# Designing a minibinder for a Roseburia rhamnosidase-domain protein

The target is an alpha-L-rhamnosidase C-terminal domain-containing protein from Roseburia.

Target sequence, possibly a single domain: MDCAAGILVNDGKIVIAPQPDQRLGYLHTSYDSPYGKITSGWKYEKNRIVYTFEIPANMTATVRLEGCGPETLKSGSYERVVSL

Starting binder sequence: SSLLQALQNQARRTALKFVEKGIFTEKEVEKDMKKHEKDFKKFIKEFSKSPSATLTIEFGNKNGESLKMTFHIEKN

In silico complex, binder last:
């Protein structure tokens, strides 16, 4: 996957695999799908990256963050912090 | 290399993943990239004059699906 936003929808499954770029301080992406709004964001802060995700009702997503194993998330709003 | 080209390539590559999945057509993506061409250039000019700049762009299809990307860049 070669994009900073990292939202993919494949056969009704959501994959969120952001690739942060330090030249960009912040990227927020939203996709208004037929099943609801999917969001993925990342922001560089002092000594950390803060990731945010929104997964619509009745859907699940596989989230892949650099340096972390994959994680399956149900619908909801999430935040993950990764130290630099 | 050029920050303008890098930003445009990132936006295009993101939208093209949606083309691969049949959500957008290449024609729709290129139309929206052309629509935002001045916005990318204005963003780069704003960043050259300020410690930060923000840009939001949007891709859409006829089915009401949309992809919105908000970039924010800061100088170190």
């Amino acid at each position: 996957m070669d994009c900073a936003a990292g939202i993919l929808v494949n056969d009704g499954k959501i994959v969120i695999a952001p690739q942060p770029d330090q030249r960009l301080g912040y990227l927020h992406t939203s996709y208004d799908s037929p099943y609801g709004k999917i969001t993925s964001g990342w922001k560089y802060e002092k000594n950390r990256i803060v990731y945010t995700f929104e997964i619509p009702a009745n859907m699940t997503a596989t989230v892949r963050l650099e340096g972390c194993g994959p994680e399956t998330l149900k619908s909801g709003s999430y935040e993950r912090v990764v130290s630099l | 290399s050029s920050l303008l080209q890098a930003l445009q390539n990132q936006a295009r590559r993101t939208a093209l993943k949606f083309v691969e999945k049949g959500i957008f057509t290449e024609k729709e993506v290129e139309k929206d990239m052309k629509k935002h061409e001045k916005d990318f250039k204005k963003f780069i000019k704003e960043f050259s004059k300020s410690p930060s700049a923000t840009l939001t762009i949007e891709f859409g299809n006829k089915n009401g699906e949309s992809l919105k990307m908000t970039f924010h860049i800061e100088k170190n």

All structures and binding outcomes described here are computational predictions, and none comes from an assay.

## The binder's second strand and nearby helix

Q: Will L67D let the binder engage the target more strongly?

A: No, far less strongly, according to the prediction. Binder L67, on strand 2, rests against target T29, and with aspartate the complex cannot be modelled reliably. Placing a charge where a nonpolar side chain packs is probably costly. The starting design remains the parent sequence, the best so far, from which each candidate is made.

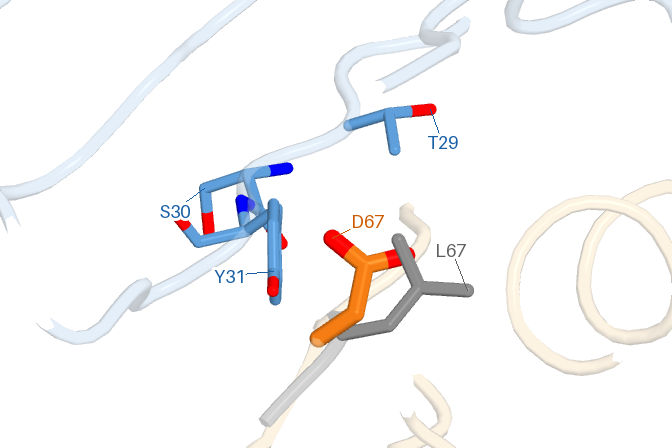
L67D laid onto the parent's pose near target T29, S30 and Y31, with the old side chain gray, the new one orange and target residues blue. Only one of the repeated predictions is pictured each time, with dashes for its possible hydrogen bonds; the text follows the consensus of the predictions, so the two can differ.

Q: Should K21E with E65K be avoided?

A: Yes, predicted binding drops. On binder helix 1, E21 makes fuller contact with target N10 than lysine does. On strand 2, K65 still meets target P34 but loses glutamate's hydrogen bond and packing with target Y31. That loss is a plausible cause, although this candidate cannot separate the substitutions.

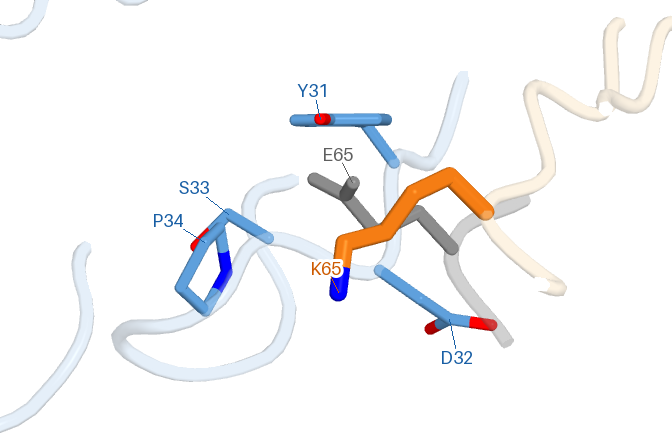
E65K beside target Y31, D32, S33 and P34.

Q: Is binding lower or higher after E65F with L67K?

A: Much lower, as computed, and no dependable binding arrangement emerges. Phenylalanine cannot make binder E65's hydrogen bond to target Y31, while lysine brings a charge to the position facing target T29. Either could be responsible.

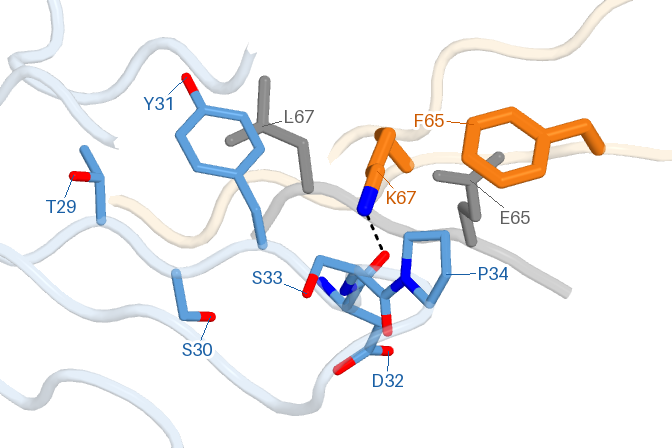
L67K and E65F along target T29 through P34.

Q: Will M69L strengthen the binder's hold on the target?

A: No, it is predicted to hold about as strongly. This strand 2 side chain shifts from target L27 to T29, while binder L67 loses its own contact with T29. Packing seems to be redistributed without a net gain, and the parent sequence stays.

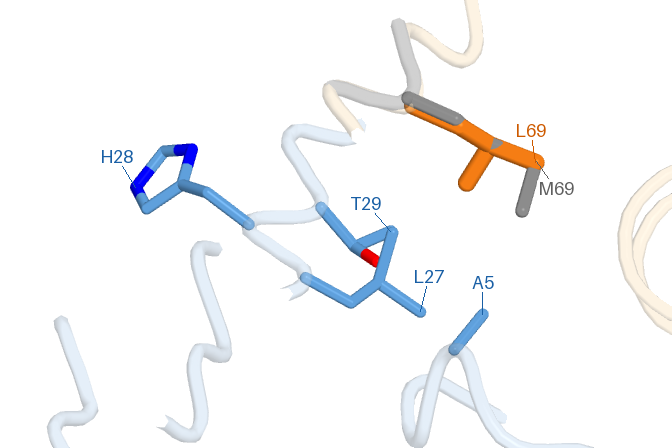
M69L near target A5, L27, H28 and T29.

Q: Should R13K be avoided?

A: Not necessarily; it is predicted to be neutral. On binder helix 1, arginine only grazes target D2, and lysine only grazes target C3. Keeping the positive charge at such a marginal contact plausibly changes little. The substitution is not carried forward.

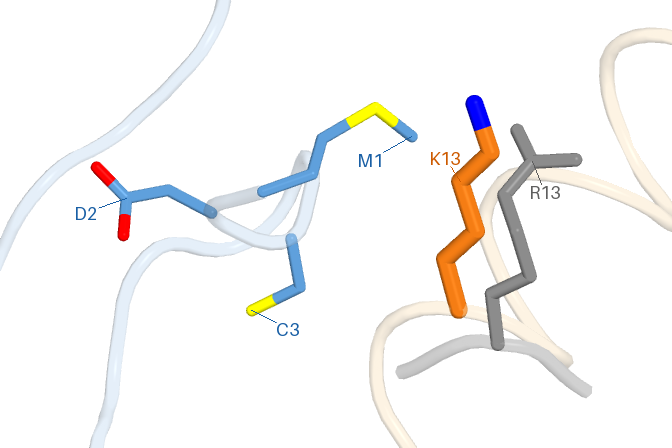
R13K near target M1, D2 and C3.

Q: Is binding lower or higher after M69T with H72F?

A: Neither; computed binding is essentially the same. Binder T69 keeps contact with target L27 and adds a hydrogen bond to target T29. Binder F72 retains histidine's packing and backbone bond with target Y26, adding a backbone bond to target G25. Elsewhere, binder R13 and L67 reach target M1 and Y31, respectively. The extra contacts bring no evident benefit, and neither substitution is kept.

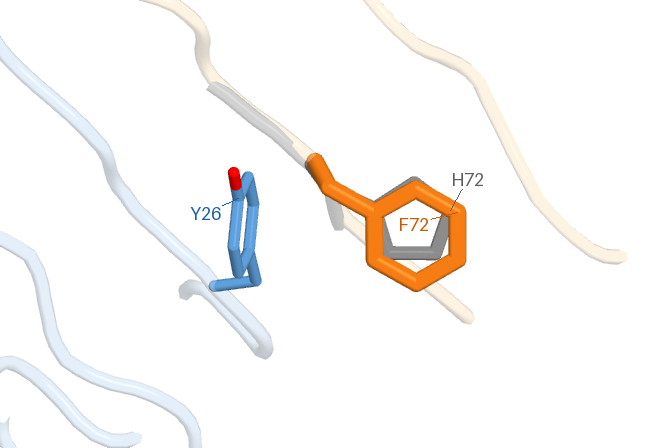
H72F beside target Y26.

Q: Will E65L with M69F let the binder engage more strongly?

A: No, the modelled interaction is weaker. Binder L65 lies against target S33 and P34 but gives up the hydrogen bond to target Y31. Binder F69 keeps contact with target L27 and also reaches T29. The added packing may not repay the lost polar bond, though the two effects are entangled.

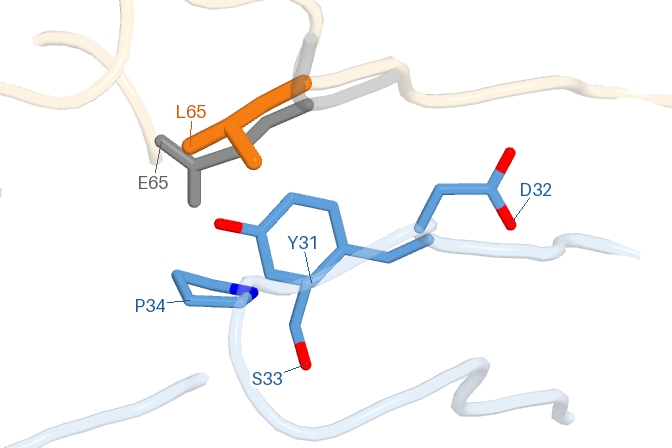
E65L with target Y31, D32, S33 and P34.

Q: Is K68Y a substitution to avoid?

A: Yes, binding is expected to fall. Binder position 68 keeps its backbone hydrogen bond to target S30, but binder S66 loses its side-chain bond to target D32. Removing a positive charge near that aspartate may also hurt, and tyrosine adds no contact in return.

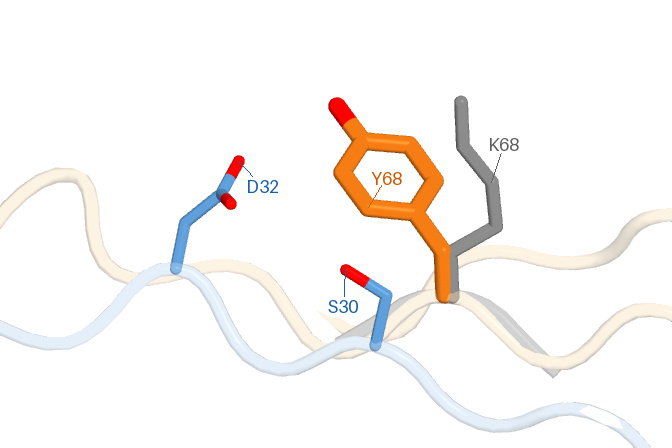
K68Y near target S30 and D32.

## Helix 1 and the C-terminal part of strand 2

Q: Is binding lower or higher after L7I?

A: Higher, in the prediction. Both leucine and isoleucine at this helix 1 position sit against target L24, so the contacts do not explain the gain. Isoleucine branches closer to the backbone and may simply fit better. This candidate becomes the parent sequence.

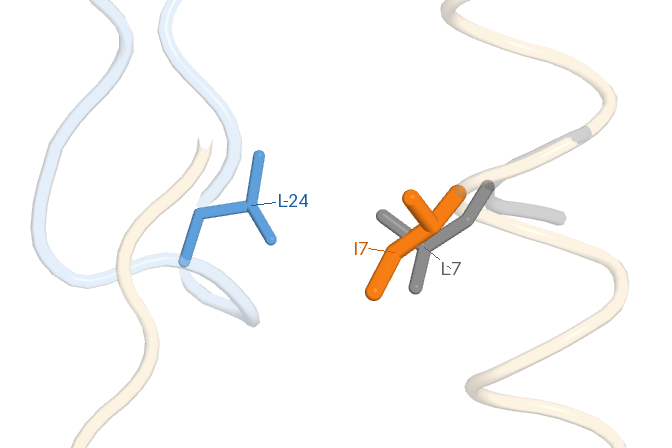
L7I beside target L24.

Q: Will F18Y with H72T let the binder engage more strongly?

A: No, predicted binding is far weaker, and the binder's placement becomes uncertain. In the parent sequence, helix residue F18 contacts target I7 and Y31, while strand residue H72 lies against target Y26. A hydroxyl may be unwelcome in the first site, or threonine too small for the second; neither is tested alone.

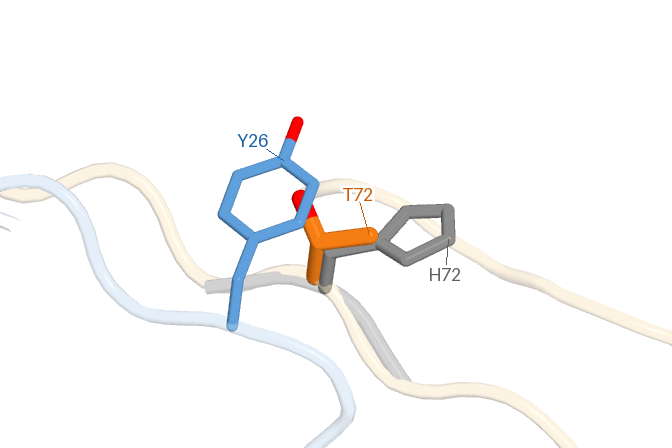
H72T laid onto the parent's pose beside target Y26.

Q: Should K17R with M69E be avoided?

A: Yes, computed binding declines. Binder position 17 trades packing against target L8 for a salt bridge to target D2, and binder Q10 gains contact with target A4. However, binder E69 merely brushes target L27, where methionine packs. A charge facing that nonpolar residue may outweigh the gains.

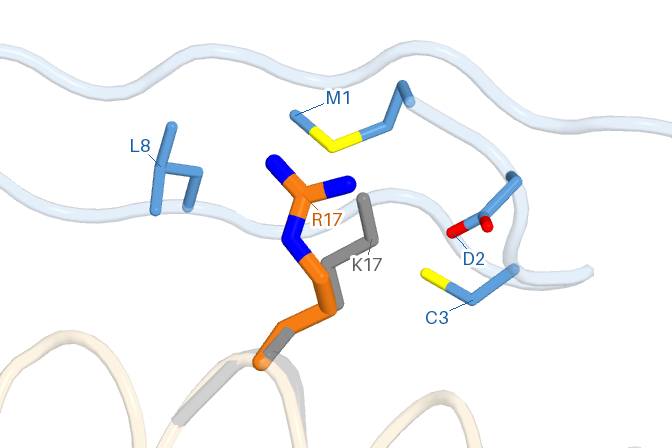
K17R near target M1, D2, C3 and L8.

Q: Is binding lower or higher after H72M with E74Y?

A: Higher, as modelled. Binder M72 keeps the packing and backbone bond with target Y26, though not the bond to target G25. Binder Y74 lightly touches target K43, whereas glutamate has no steady partner. Binder Q10 gains target A4, and binder K17 leaves target L8. Flexible methionine may suit the aromatic ring, but neither substitution can be credited alone. Both join L7I in the parent sequence.

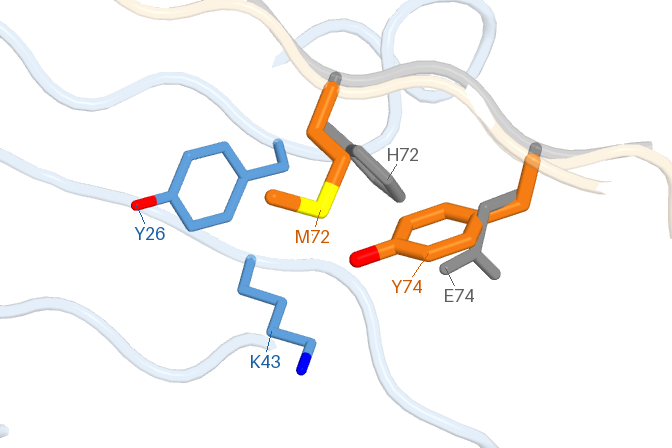
H72M and E74Y with target Y26 and K43.

## The middle of strand 2 and the adjoining helix face

Q: Will L67Y let the binder engage more strongly?

A: No, it is predicted to engage far less strongly. Tyrosine keeps leucine's contact with target T29 and adds target I7 and Y31, while binder M69 also reaches T29. These gains do not explain the result. Perhaps the site accommodates a bulky, polar-tipped ring poorly.

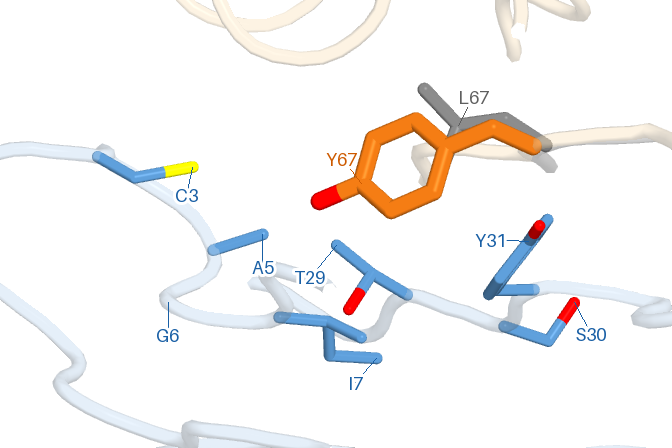
L67Y among target residues including I7, T29 and Y31.

Q: Should G64A with M69F be avoided?

A: Yes, expected binding drops. Binder position 64 only skims target D32 either way. Binder F69 extends beyond target L27 to A5 and T29, and helix 1 gains contacts too. Both candidates containing M69F fare worse, which suggests crowding, but each carries another substitution.

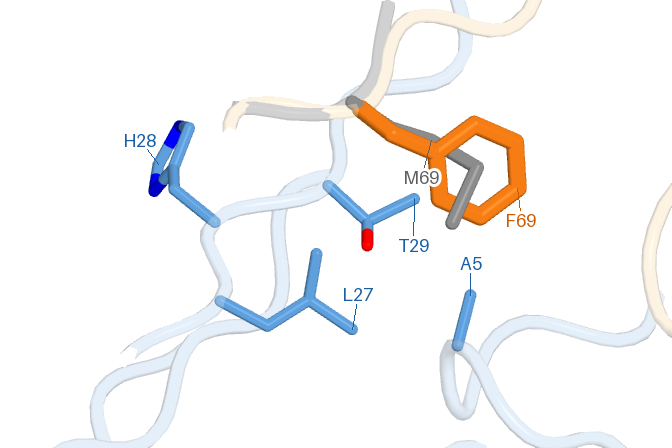
M69F near target A5, L27, H28 and T29.

Q: Is binding lower or higher after T14F with S66V?

A: Lower, by prediction. Binder position 14 moves from target C3 to I7 and T29. Binder V66 keeps its backbone bond to target D32 but replaces serine's side-chain bond with packing. Despite some gains elsewhere, binder I23 loses target Y31 and binder L67 loses target T29. The ring may displace its neighbours, or the missing hydroxyl may matter.

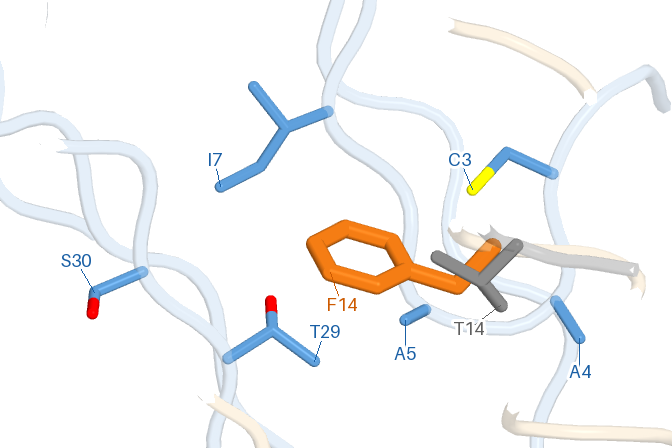
T14F among target residues including C3, I7 and T29.

Q: Will Q10I with F71L tighten the interaction?

A: No, computed binding weakens greatly. Binder position 10 switches from target A4 to L24, while binder L71 meets target L24 and L27 as phenylalanine does. The contacts hardly explain so large a drop, although leucine may fill this nonpolar patch less completely.

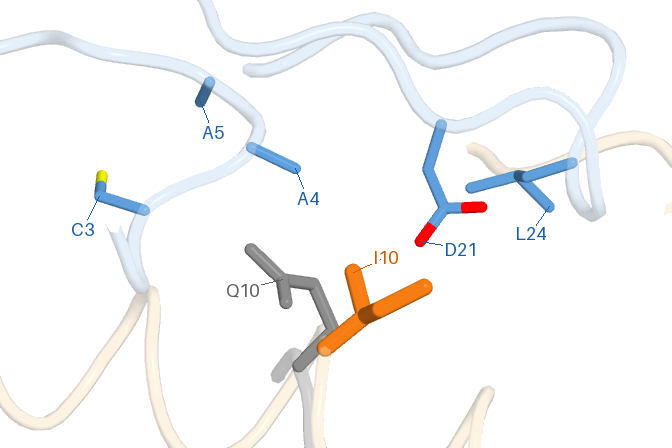
Q10I near target C3, A4, A5, D21 and L24.

## Around target Y31

Q: Should E65L on its own be avoided?

A: Yes, predicted binding falls sharply. Leucine keeps contact with target P34 and adds S33, but cannot hydrogen-bond to target Y31. With the substitution isolated, the likeliest reading is that nonpolar packing cannot replace glutamate's carboxylate here, consistent with the earlier candidates that alter it.

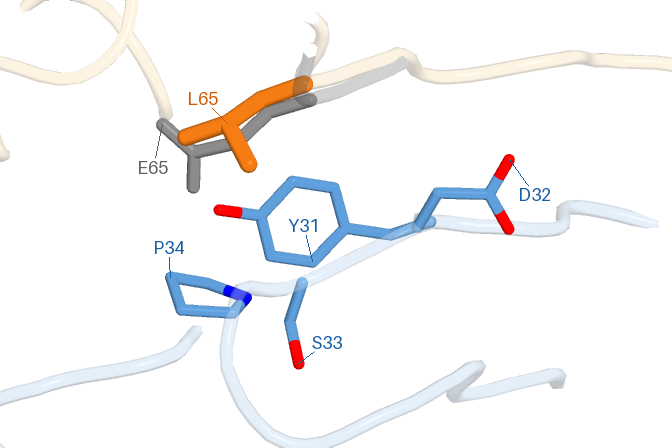
E65L alongside target Y31 through P34.

Q: Is binding lower or higher after I23V with E65A?

A: Far lower, in the prediction. In the binder's loop, the shorter V23 scarcely reaches target Y31, which isoleucine rests against. Binder A65 loses both the Y31 hydrogen bond and contact with target P34, and binder S66 loses its side-chain bond to target D32. Shortening both residues probably leaves this region poorly held, though their shares are unknown.

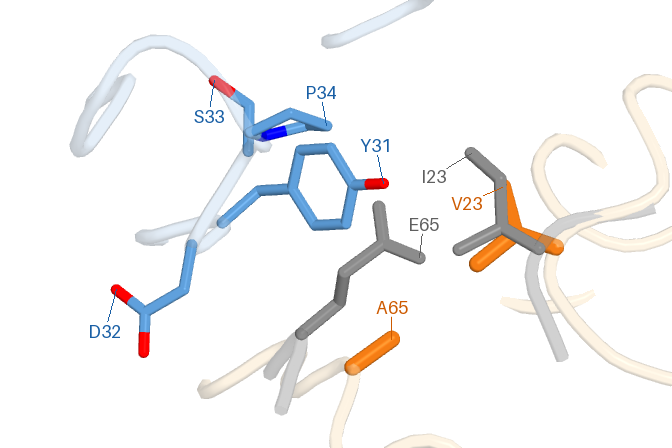
E65A and I23V near target Y31, D32, S33 and P34.

## The whole interface

The best design carries L7I, H72M and E74Y. Its interface is modelled with confidence, and it is predicted to bind far better than the starting design.

Final binder sequence: SSLLQAIQNQARRTALKFVEKGIFTEKEVEKDMKKHEKDFKKFIKEFSKSPSATLTIEFGNKNGESLKMTFMIYKN

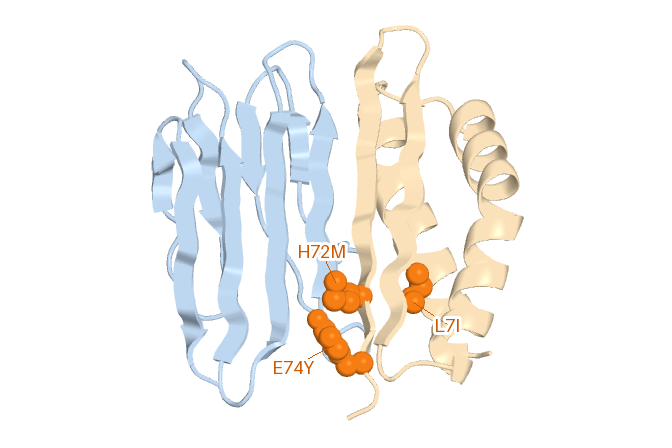
The final complex, with the target pale blue, the binder pale orange and the side chains changed by L7I, H72M and E74Y as orange spheres.

The predictions favor a binder strand that pairs with a target strand, with backbone hydrogen bonds joining binder positions 66, 68, 70 and 72 to target D32, S30, H28 and Y26, respectively.

At one end, they favor binder E65 hydrogen-bonding to target Y31, supported by the binder's nonpolar F18 and I23, with binder S66 and K68 retained near target D32. In the middle, binder position 67 prefers leucine to the charged or aromatic alternatives tried, while position 69 tolerates uncharged side chains of modest size. At the other end, hydrophobic binder residues I7, F71 and I73 cover target L24, and binder M72 and Y74 are favored as a pair.

The predictions argue against replacing binder E65 or putting charges or large rings at binder position 67. The same caution may apply at binder position 69, though those substitutions come only in pairs. Extra contacts alone are a poor guide, since several candidates gain them while predicted binding stays level or falls.